Student: The surface this binder covers is a stretch of strands and loops, rich in acidic side chains with hydrophobic ones among them. It belongs to a Barstar (barnase inhibitor) domain-containing protein from Bacteroidota.

The target is: MALILENTNQVEFHSDLNNLISPFKEKFKSLNWLVAEQDYLILDSSDSKFTNKINLDSDFFQFDGHELLDILEGHNIQFNWGIFCGMTNRLNYIREEDLPFADGNSRIWSHPDEFFYSNSEIEIICFDSSLTVLKFRDHKIEESWRRVFTDAKKLEK

The starting design, an 85-residue minibinder, is: GKEERRQELLARRDEIYDQHEVVRTKLFAAPRALRQAKADNDGSDESKKEIERLKKLIAKYKKQRRQLQEELDVVLKQIEEVEAQ

A model of the two together, with the target as the first chain:
């Protein structure tokens, strides 16, 4: 089930990931995260620890959930774009052409129930700082999230 | 003075934000073009050259984006130092 959050004051900005993940923080930590098509600015001056964990030129990153949460909580990062795929297992091999993408990807809108990966439990897509799409394989987690983010709408097409 | 320097640093920070947006717009268009060029690839030398040109262009813009973040880190540090006296 795909949900869209836009035009809301429930978040300070549409890629406010720490706020967005709060209803499923334990699940977030249990997953292995692929981050792709990221475009962000790091807005704090203490970046040396961050640069040891993030190659700024990389096409994608993989983190366990504890590692990614530490990065998100330890830094002021504004994602303009980014795809976050939370999976039960890390991907051992990723071809560049197989990376998920959001910009110009009509399937996100025409096939809103599709996940980028069959083993994704949760996927988060940040669009141009203007909206966020979240997908939950577990309907209980989805309902818990919707109870907090009541402005979210089901993505229909 | 101190306030004039602070304002100069804030102005430079804002210039970097604007420059990042310009680079991001280019990085918006080039990967889309690359996906199309790969889809159009007929195995000819010209098709292969276009794919390689686009890969190099994307790498160039990624480097520019990284350099902007590096400059932003310096400016943010300088602002913090001025504000701390």
């Amino acid at each position: 089930m795909a949900l869209i959050l836009e035009n809301t004051n429930q978040v300070e900005f549409h890629s406010d990931l720490n706020n967005l993940i709060s209803p499923f923080k334990e699940k977030f930590k249990s997953l292995n995260w692929l981050v792709a098509e990221q475009d962000y600015l790091i807005l704090d001056s203490s970046d040396s620890k961050f640069t040891n964990k993030i190659n700024l030129d990389s096409d994608f990153f993989q983190f366990d959930g504890h590692e990614l949460l530490d990065i998100l909580e330890g830094h002021n990062i504004q994602f303009n774009w980014g795809i976050f795929c939370g999976m039960t297992n890390r991907l051992n091999y990723i071809r560049e052409e197989d990376l998920p993408f959001a910009d110009g990807n009509s399937r996100i809108w025409s096939h809103p129930d599709e996940f980028f990966y069959s083993n994704s439990e949760i996927e988060i897509i940040c669009f141009d700082s203007s909206l966020t799409v979240l997908k939950f394989r577990d309907h209980k987690i989805e309902e818990s999230w919707r109870r907090v983010f009541t402005d979210a709408k089901k993505l229909e097409k | 003075g101190k306030e004039e320097r602070r304002q100069e640093l804030l102005a430079r920070r804002d210039e970097i934000y604007d420059q990042h947006e310009v680079v991001r717009t280019k990085l918006f268009a080039a990967p889309r073009a690359l996906r199309q060029a790969k889809a159009d690839n007929d195995g000819s030398d010209e098709s292969k050259k276009e794919i390689e040109r686009l890969k190099k262009l994307i790498a160039k813009y990624k480097k520019q984006r990284r350099q902007l973040q590096e400059e932003l880190d310096v400016v943010l540090k300088q602002i913090e130092e001025v504000e701390a006296q």

How do they meet?

Tutor: The binder lays two helices across that surface, reaching acidic target residues such as Asp39, Asp57, Asp59 and Asp103, and hydrophobic ones such as Leu41, Leu43 and Trp81. All structures and changes in binding here are predicted, not measured. Each mutant is made from, and compared with, the best design so far, the incumbent.

Student: What does R66Q do in helix 2?

Tutor: It is predicted to be harmful. Binder Arg66 rests against target Leu56 and forms a salt bridge with Asp57. With glutamine, no reliable bound arrangement emerges, so we can only infer that the lost charge matters.

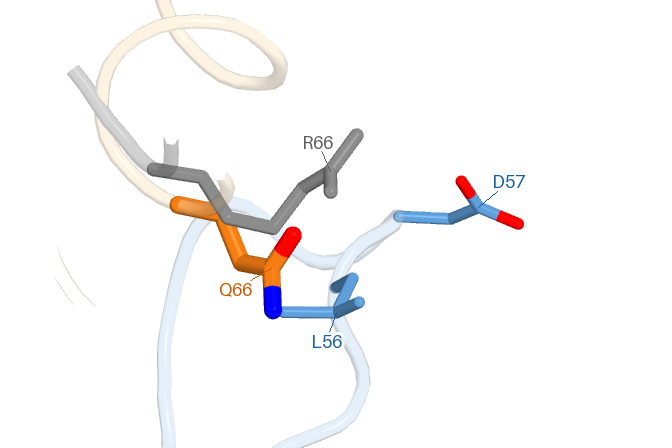
R66Q beside target Leu56 and Asp57, with the old side chain gray, the new one orange and target residues blue. Dashes in these pictures mark polar contacts in a single prediction; the discussion ignores those that don't recur across predictions.

Student: And K77Q, farther along that helix?

Tutor: This edit is predicted to be harmless, but it brings no gain and is not kept. Lysine and glutamine both just graze target Ser45, so there is apparently little to lose.

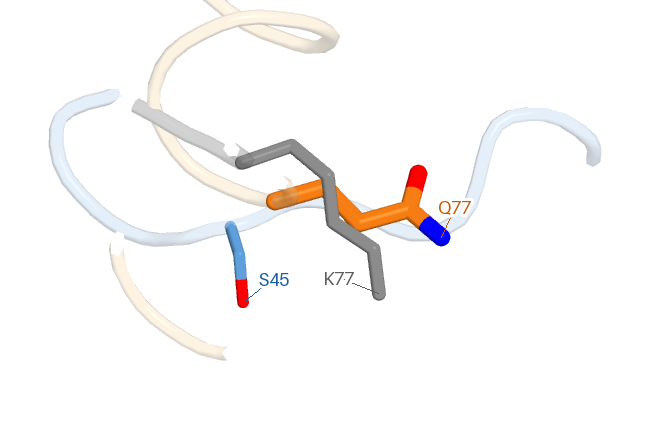
K77Q near target Ser45.

Student: What about H20A in helix 1?

Tutor: It is predicted to be very harmful. Binder His20 hydrogen-bonds to target Asp39 and lies against Leu41, whereas the mutant cannot be placed with confidence. Alanine's methyl group cannot make that bond and probably leaves a gap.

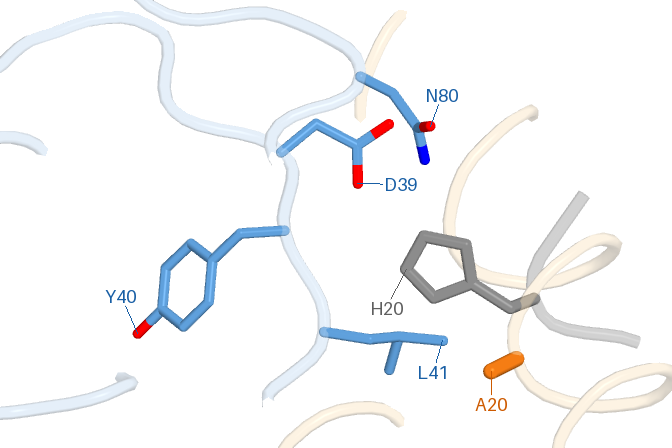
H20A with target Asp39, Tyr40, Leu41 and Asn80.

Student: How does Y17I, a turn earlier, fare?

Tutor: It is predicted to be helpful, and the mutant becomes the incumbent. Tyrosine touches target Leu41 and Leu43, while isoleucine touches only Leu41. The gains lie elsewhere: binder Arg24 forms a salt bridge with target Asp39, binder Phe28 reaches that same aspartate, and binder Lys62 settles against target Asp57. A smaller hydrophobic side chain may let the helices seat better.

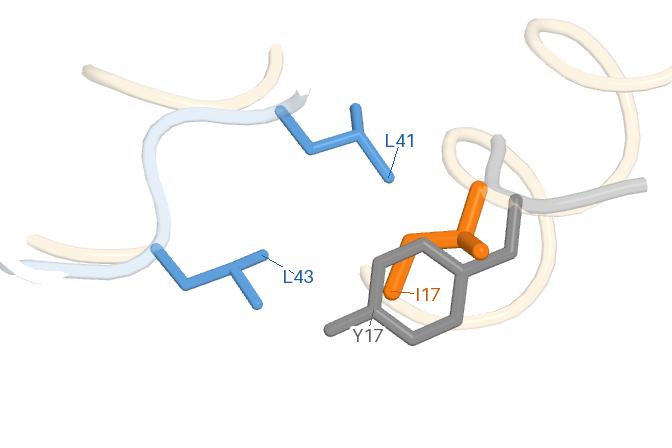
Y17I beside target Leu41 and Leu43.

Student: What happens with T25I, also in helix 1?

Tutor: It is predicted to be harmful, although neither side chain makes lasting contact with the target. Binder Arg24 loses its bridge to target Asp39, and binder Phe28 leaves target Glu37 and Asp39. New contacts, including a bridge from binder Arg35 to target Glu37, seem not to compensate. The effect is probably indirect.

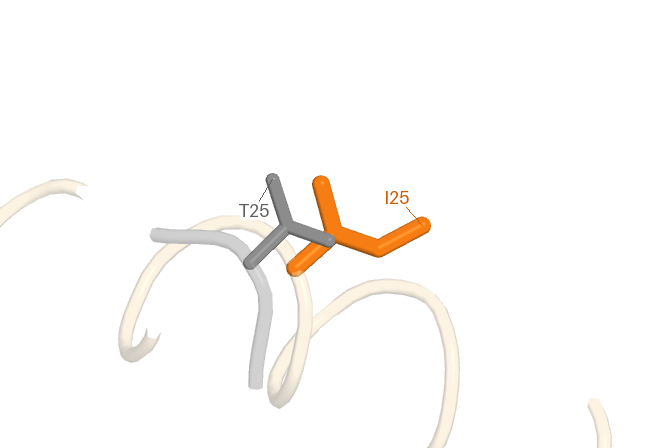
T25I, with no target residue close enough to draw.

Student: Suppose binder position 20 takes a different ring, with H20F?

Tutor: That is predicted to be very harmful. The incumbent's histidine leans on target Leu41, while phenylalanine yields no trustworthy complex. Since alanine also fares badly, the site seems to need histidine's particular size and polarity.

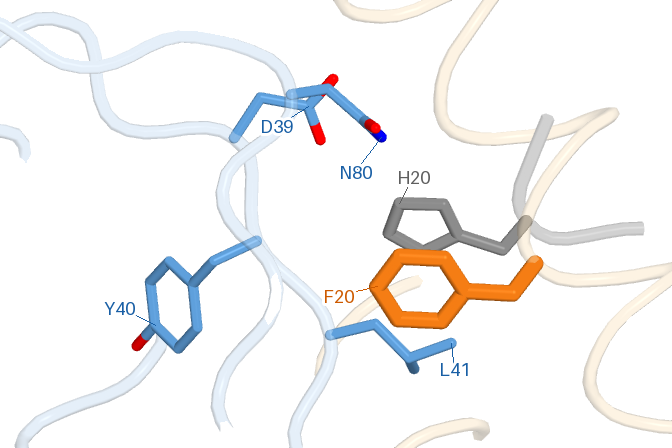
H20F with target Asp39, Tyr40, Leu41 and Asn80.

Student: And K62E in helix 2?

Tutor: This reversal of charge is predicted to be very harmful. Binder Lys62 bridges to target Asp59 and hydrogen-bonds to the backbone of Asp57. The mutant has no dependable placement, plausibly because those aspartates repel glutamate.

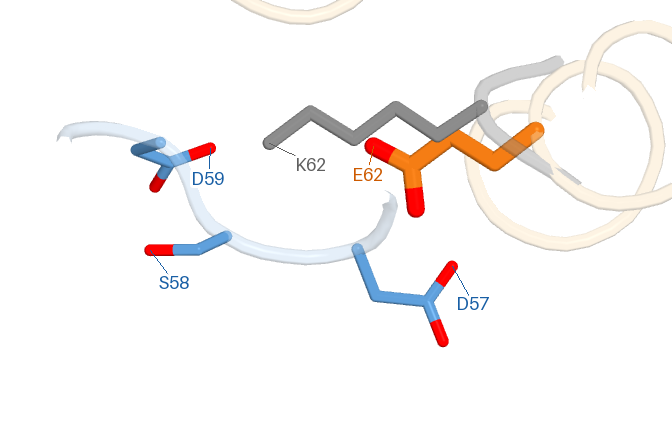
K62E beside target Asp57, Ser58 and Asp59.

Student: What does F28R do in helix 1?

Tutor: It is predicted to be harmful. Phenylalanine nestles among target Glu37, Asp39, Trp81 and Asp103. Arginine keeps Trp81 and bridges to both aspartates, but binder Arg24 loses target Asn80 and Asp128, and binder Arg35 loses its hydrogen bond to the target's Asp103 backbone. The ring's fit may be worth more than added charge pairs.

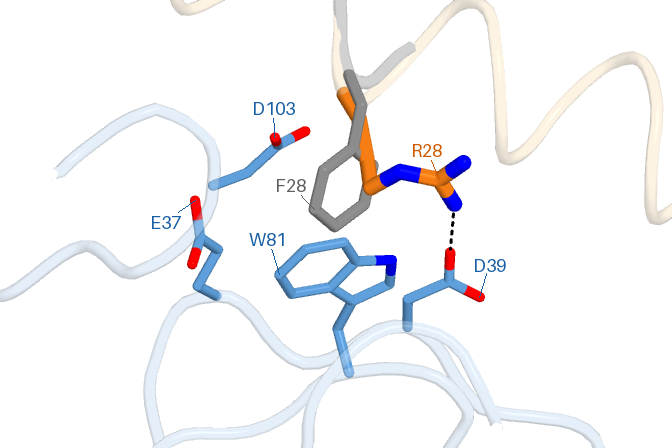
F28R among target Glu37, Asp39, Trp81 and Asp103.

Student: What about K62R in helix 2?

Tutor: It is predicted to be very harmful. Arginine makes the same contacts as lysine with target Asp57 and Asp59, including the backbone hydrogen bond and the salt bridge, so the contacts do not explain this. Positive charge alone is evidently not enough here.

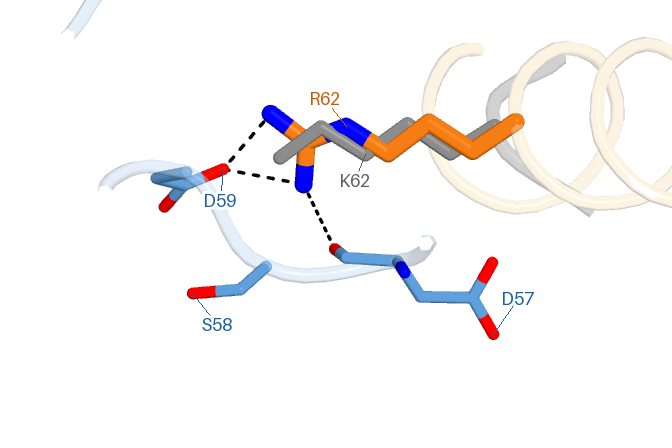
K62R beside target Asp57, Ser58 and Asp59.

Student: How does P31R in helix 1 turn out?

Tutor: It is predicted to be very helpful, and it joins Y17I in the incumbent. Proline has no persistent target contact, whereas arginine forms a salt bridge with target Asp59. That bridge could be the reason, but so could the removal of proline, which lacks the backbone hydrogen-bond donor that a regular helix needs.

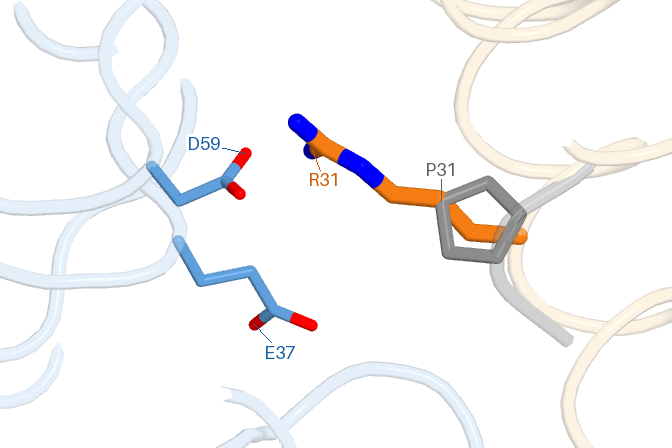
P31R near target Glu37 and Asp59.

Student: Then what does R31N do at the same position?

Tutor: It is predicted to be harmless, with no advantage, so binder Arg31 stays. Asparagine gives up the bridge to target Asp59 and finds no stable replacement, yet does about as well. This suggests that the earlier gain comes mostly from removing proline.

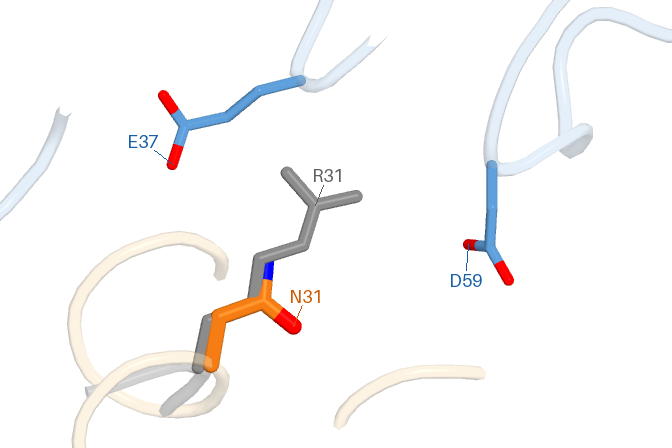
R31N near target Glu37 and Asp59.

Student: And K77E in helix 2?

Tutor: The edit is predicted to be harmless, and the incumbent stands. Glutamate, like lysine, only brushes target Ser45. Positive, neutral and negative side chains all seem acceptable at this fringe of the interface.

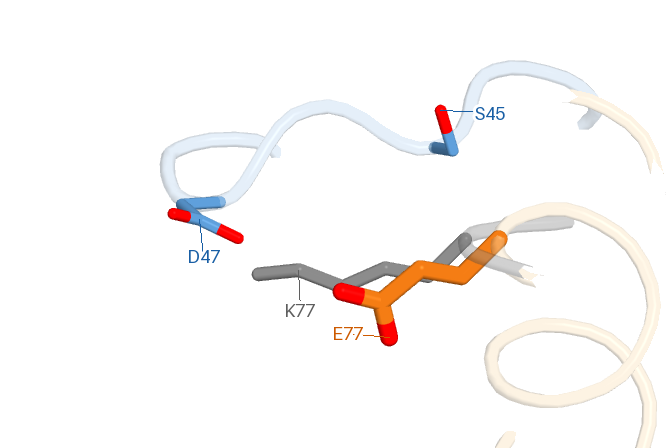
K77E near target Ser45 and Asp47.

Student: What about L76Y next door?

Tutor: It too is predicted to be harmless, and is not adopted. Tyrosine covers target Leu43, Asp44 and Ser45 just as leucine does, so this loop appears to leave room for a ring. Meanwhile, binder His20 shifts its hydrogen bond from target Asp39 to the backbone of Tyr40.

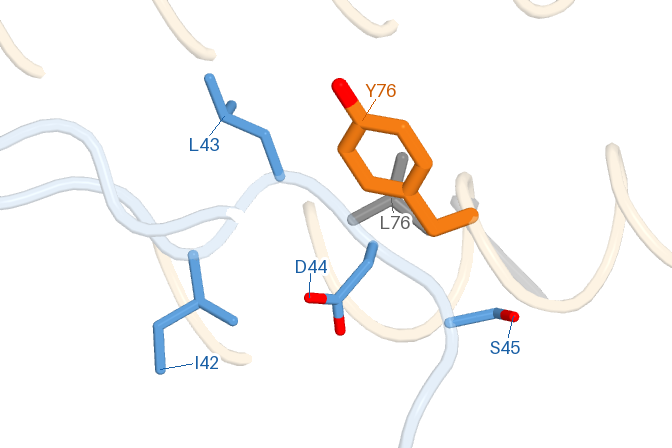
L76Y with target Ile42, Leu43, Asp44 and Ser45.

Student: What follows from R65N in helix 2?

Tutor: It is predicted to be harmful. Binder Arg65 bridges to target Asp39 and hydrogen-bonds to the backbone of Gln38. Asparagine, shorter and uncharged, hardly reaches Asp39, which probably accounts for the cost. Binder Arg31 also loses its bridge to target Asp59.

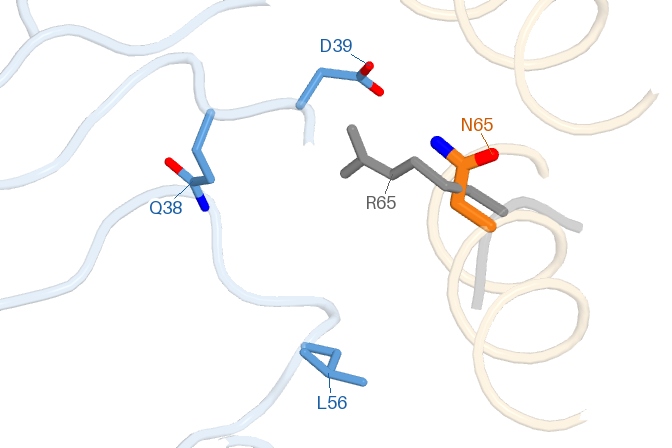
R65N with target Gln38, Asp39 and Leu56.

Student: And L76V, toward that helix's end?

Tutor: It is predicted to be harmless, leaving the incumbent in place. Valine keeps target Leu43 and Asp44 but lets go of Ser45, whose backbone gains a hydrogen bond from binder Glu80. Taken with tyrosine, this suggests that size is not critical here.

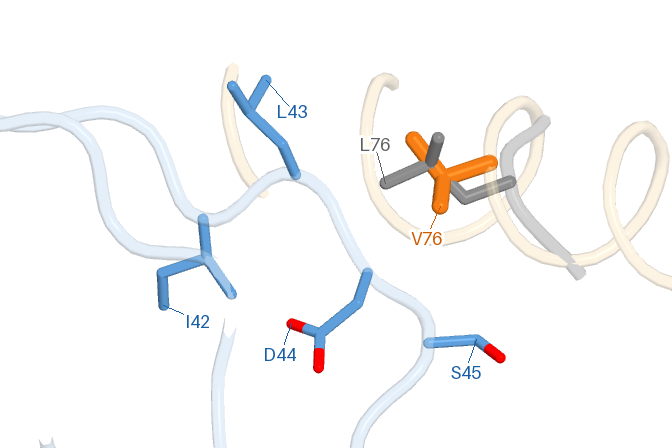
L76V with target Ile42, Leu43, Asp44 and Ser45.

Student: How does R65S compare with the incumbent?

Tutor: Serine is predicted to be harmful there. It holds neither of arginine's target partners, Gln38 and Asp39. The links from binder His20 to target Asp39 and from binder Arg31 to target Asp59 also disappear. As with asparagine, the likely problem is lost reach and charge.

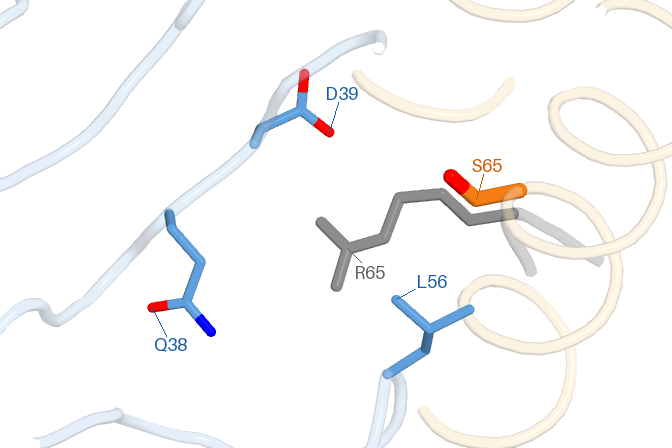
R65S with target Gln38, Asp39 and Leu56.

Student: What does Q69M do, a turn farther on?

Tutor: It is predicted to be harmless, and is not carried forward. Glutamine touches target Ile42 and hydrogen-bonds to its backbone, while methionine lies against target Tyr40 and Leu56 instead. Hydrophobic contact may offset the missing bond. Binder His20 also loses its bond to target Asp39, so that bond alone seems not to explain why histidine matters.

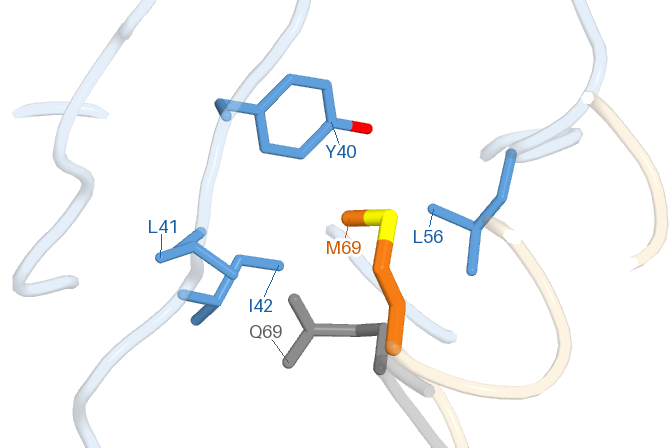
Q69M with target Tyr40, Leu41, Ile42 and Leu56.

Student: What about F28R now that helix 1 carries Arg31?

Tutor: Again it is predicted to be harmful. Arginine keeps target Trp81 and bridges to Glu37 and Asp103, but drops phenylalanine's contact with Asp39. Binder His20 and Arg65 lose their hydrogen bonds to target Asp39 and Gln38, respectively. In both backgrounds, replacing the ring seems to unsettle other contacts.

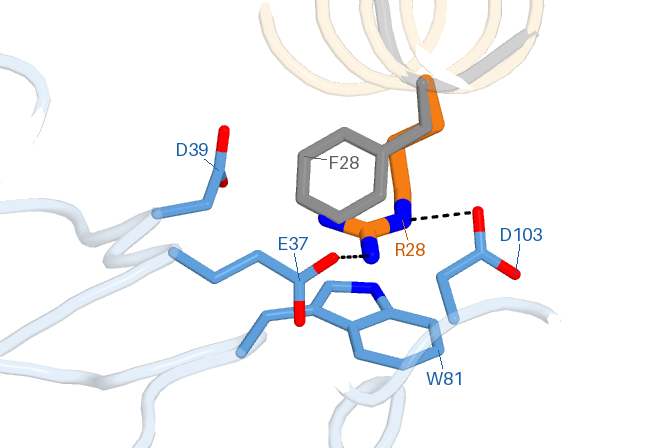
F28R with target Glu37, Asp39, Trp81 and Asp103.

Student: Which design comes out best overall?

Tutor: The one carrying Y17I+P31R, which is predicted to bind far better than the start and has a confidently modelled interface.

Its sequence is: GKEERRQELLARRDEIIDQHEVVRTKLFAARRALRQAKADNDGSDESKKEIERLKKLIAKYKKQRRQLQEELDVVLKQIEEVEAQ

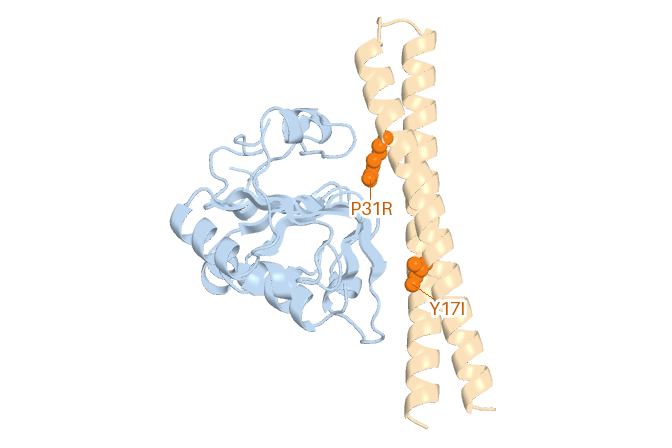
The whole final complex, with the target pale blue, the binder pale orange and the Y17I+P31R side chains as orange spheres.

Student: So what does this target want from a binder?

Tutor: The predictions favor well-placed positive side chains on helix 2: Lys62 for target Asp59, Arg65 for target Asp39 and Arg66 for target Asp57. On helix 1 they favor a compact hydrophobic Ile17 and the polar ring of His20 against target Leu41, the aromatic Phe28 against target Trp81, and arginine or asparagine over proline at 31. Binder Arg24, Arg32 and Arg35 also meet the acidic surface, though no mutant tests them. Binder positions 69, 76 and 77 look tolerant.

They argue against shorter neutral residues at binder positions 65 and 66, alanine or phenylalanine at 20, isoleucine at 25, and glutamate or even arginine at 62. Acidic as this surface is, they also favor keeping the ring at 28 over trading it for more salt bridges.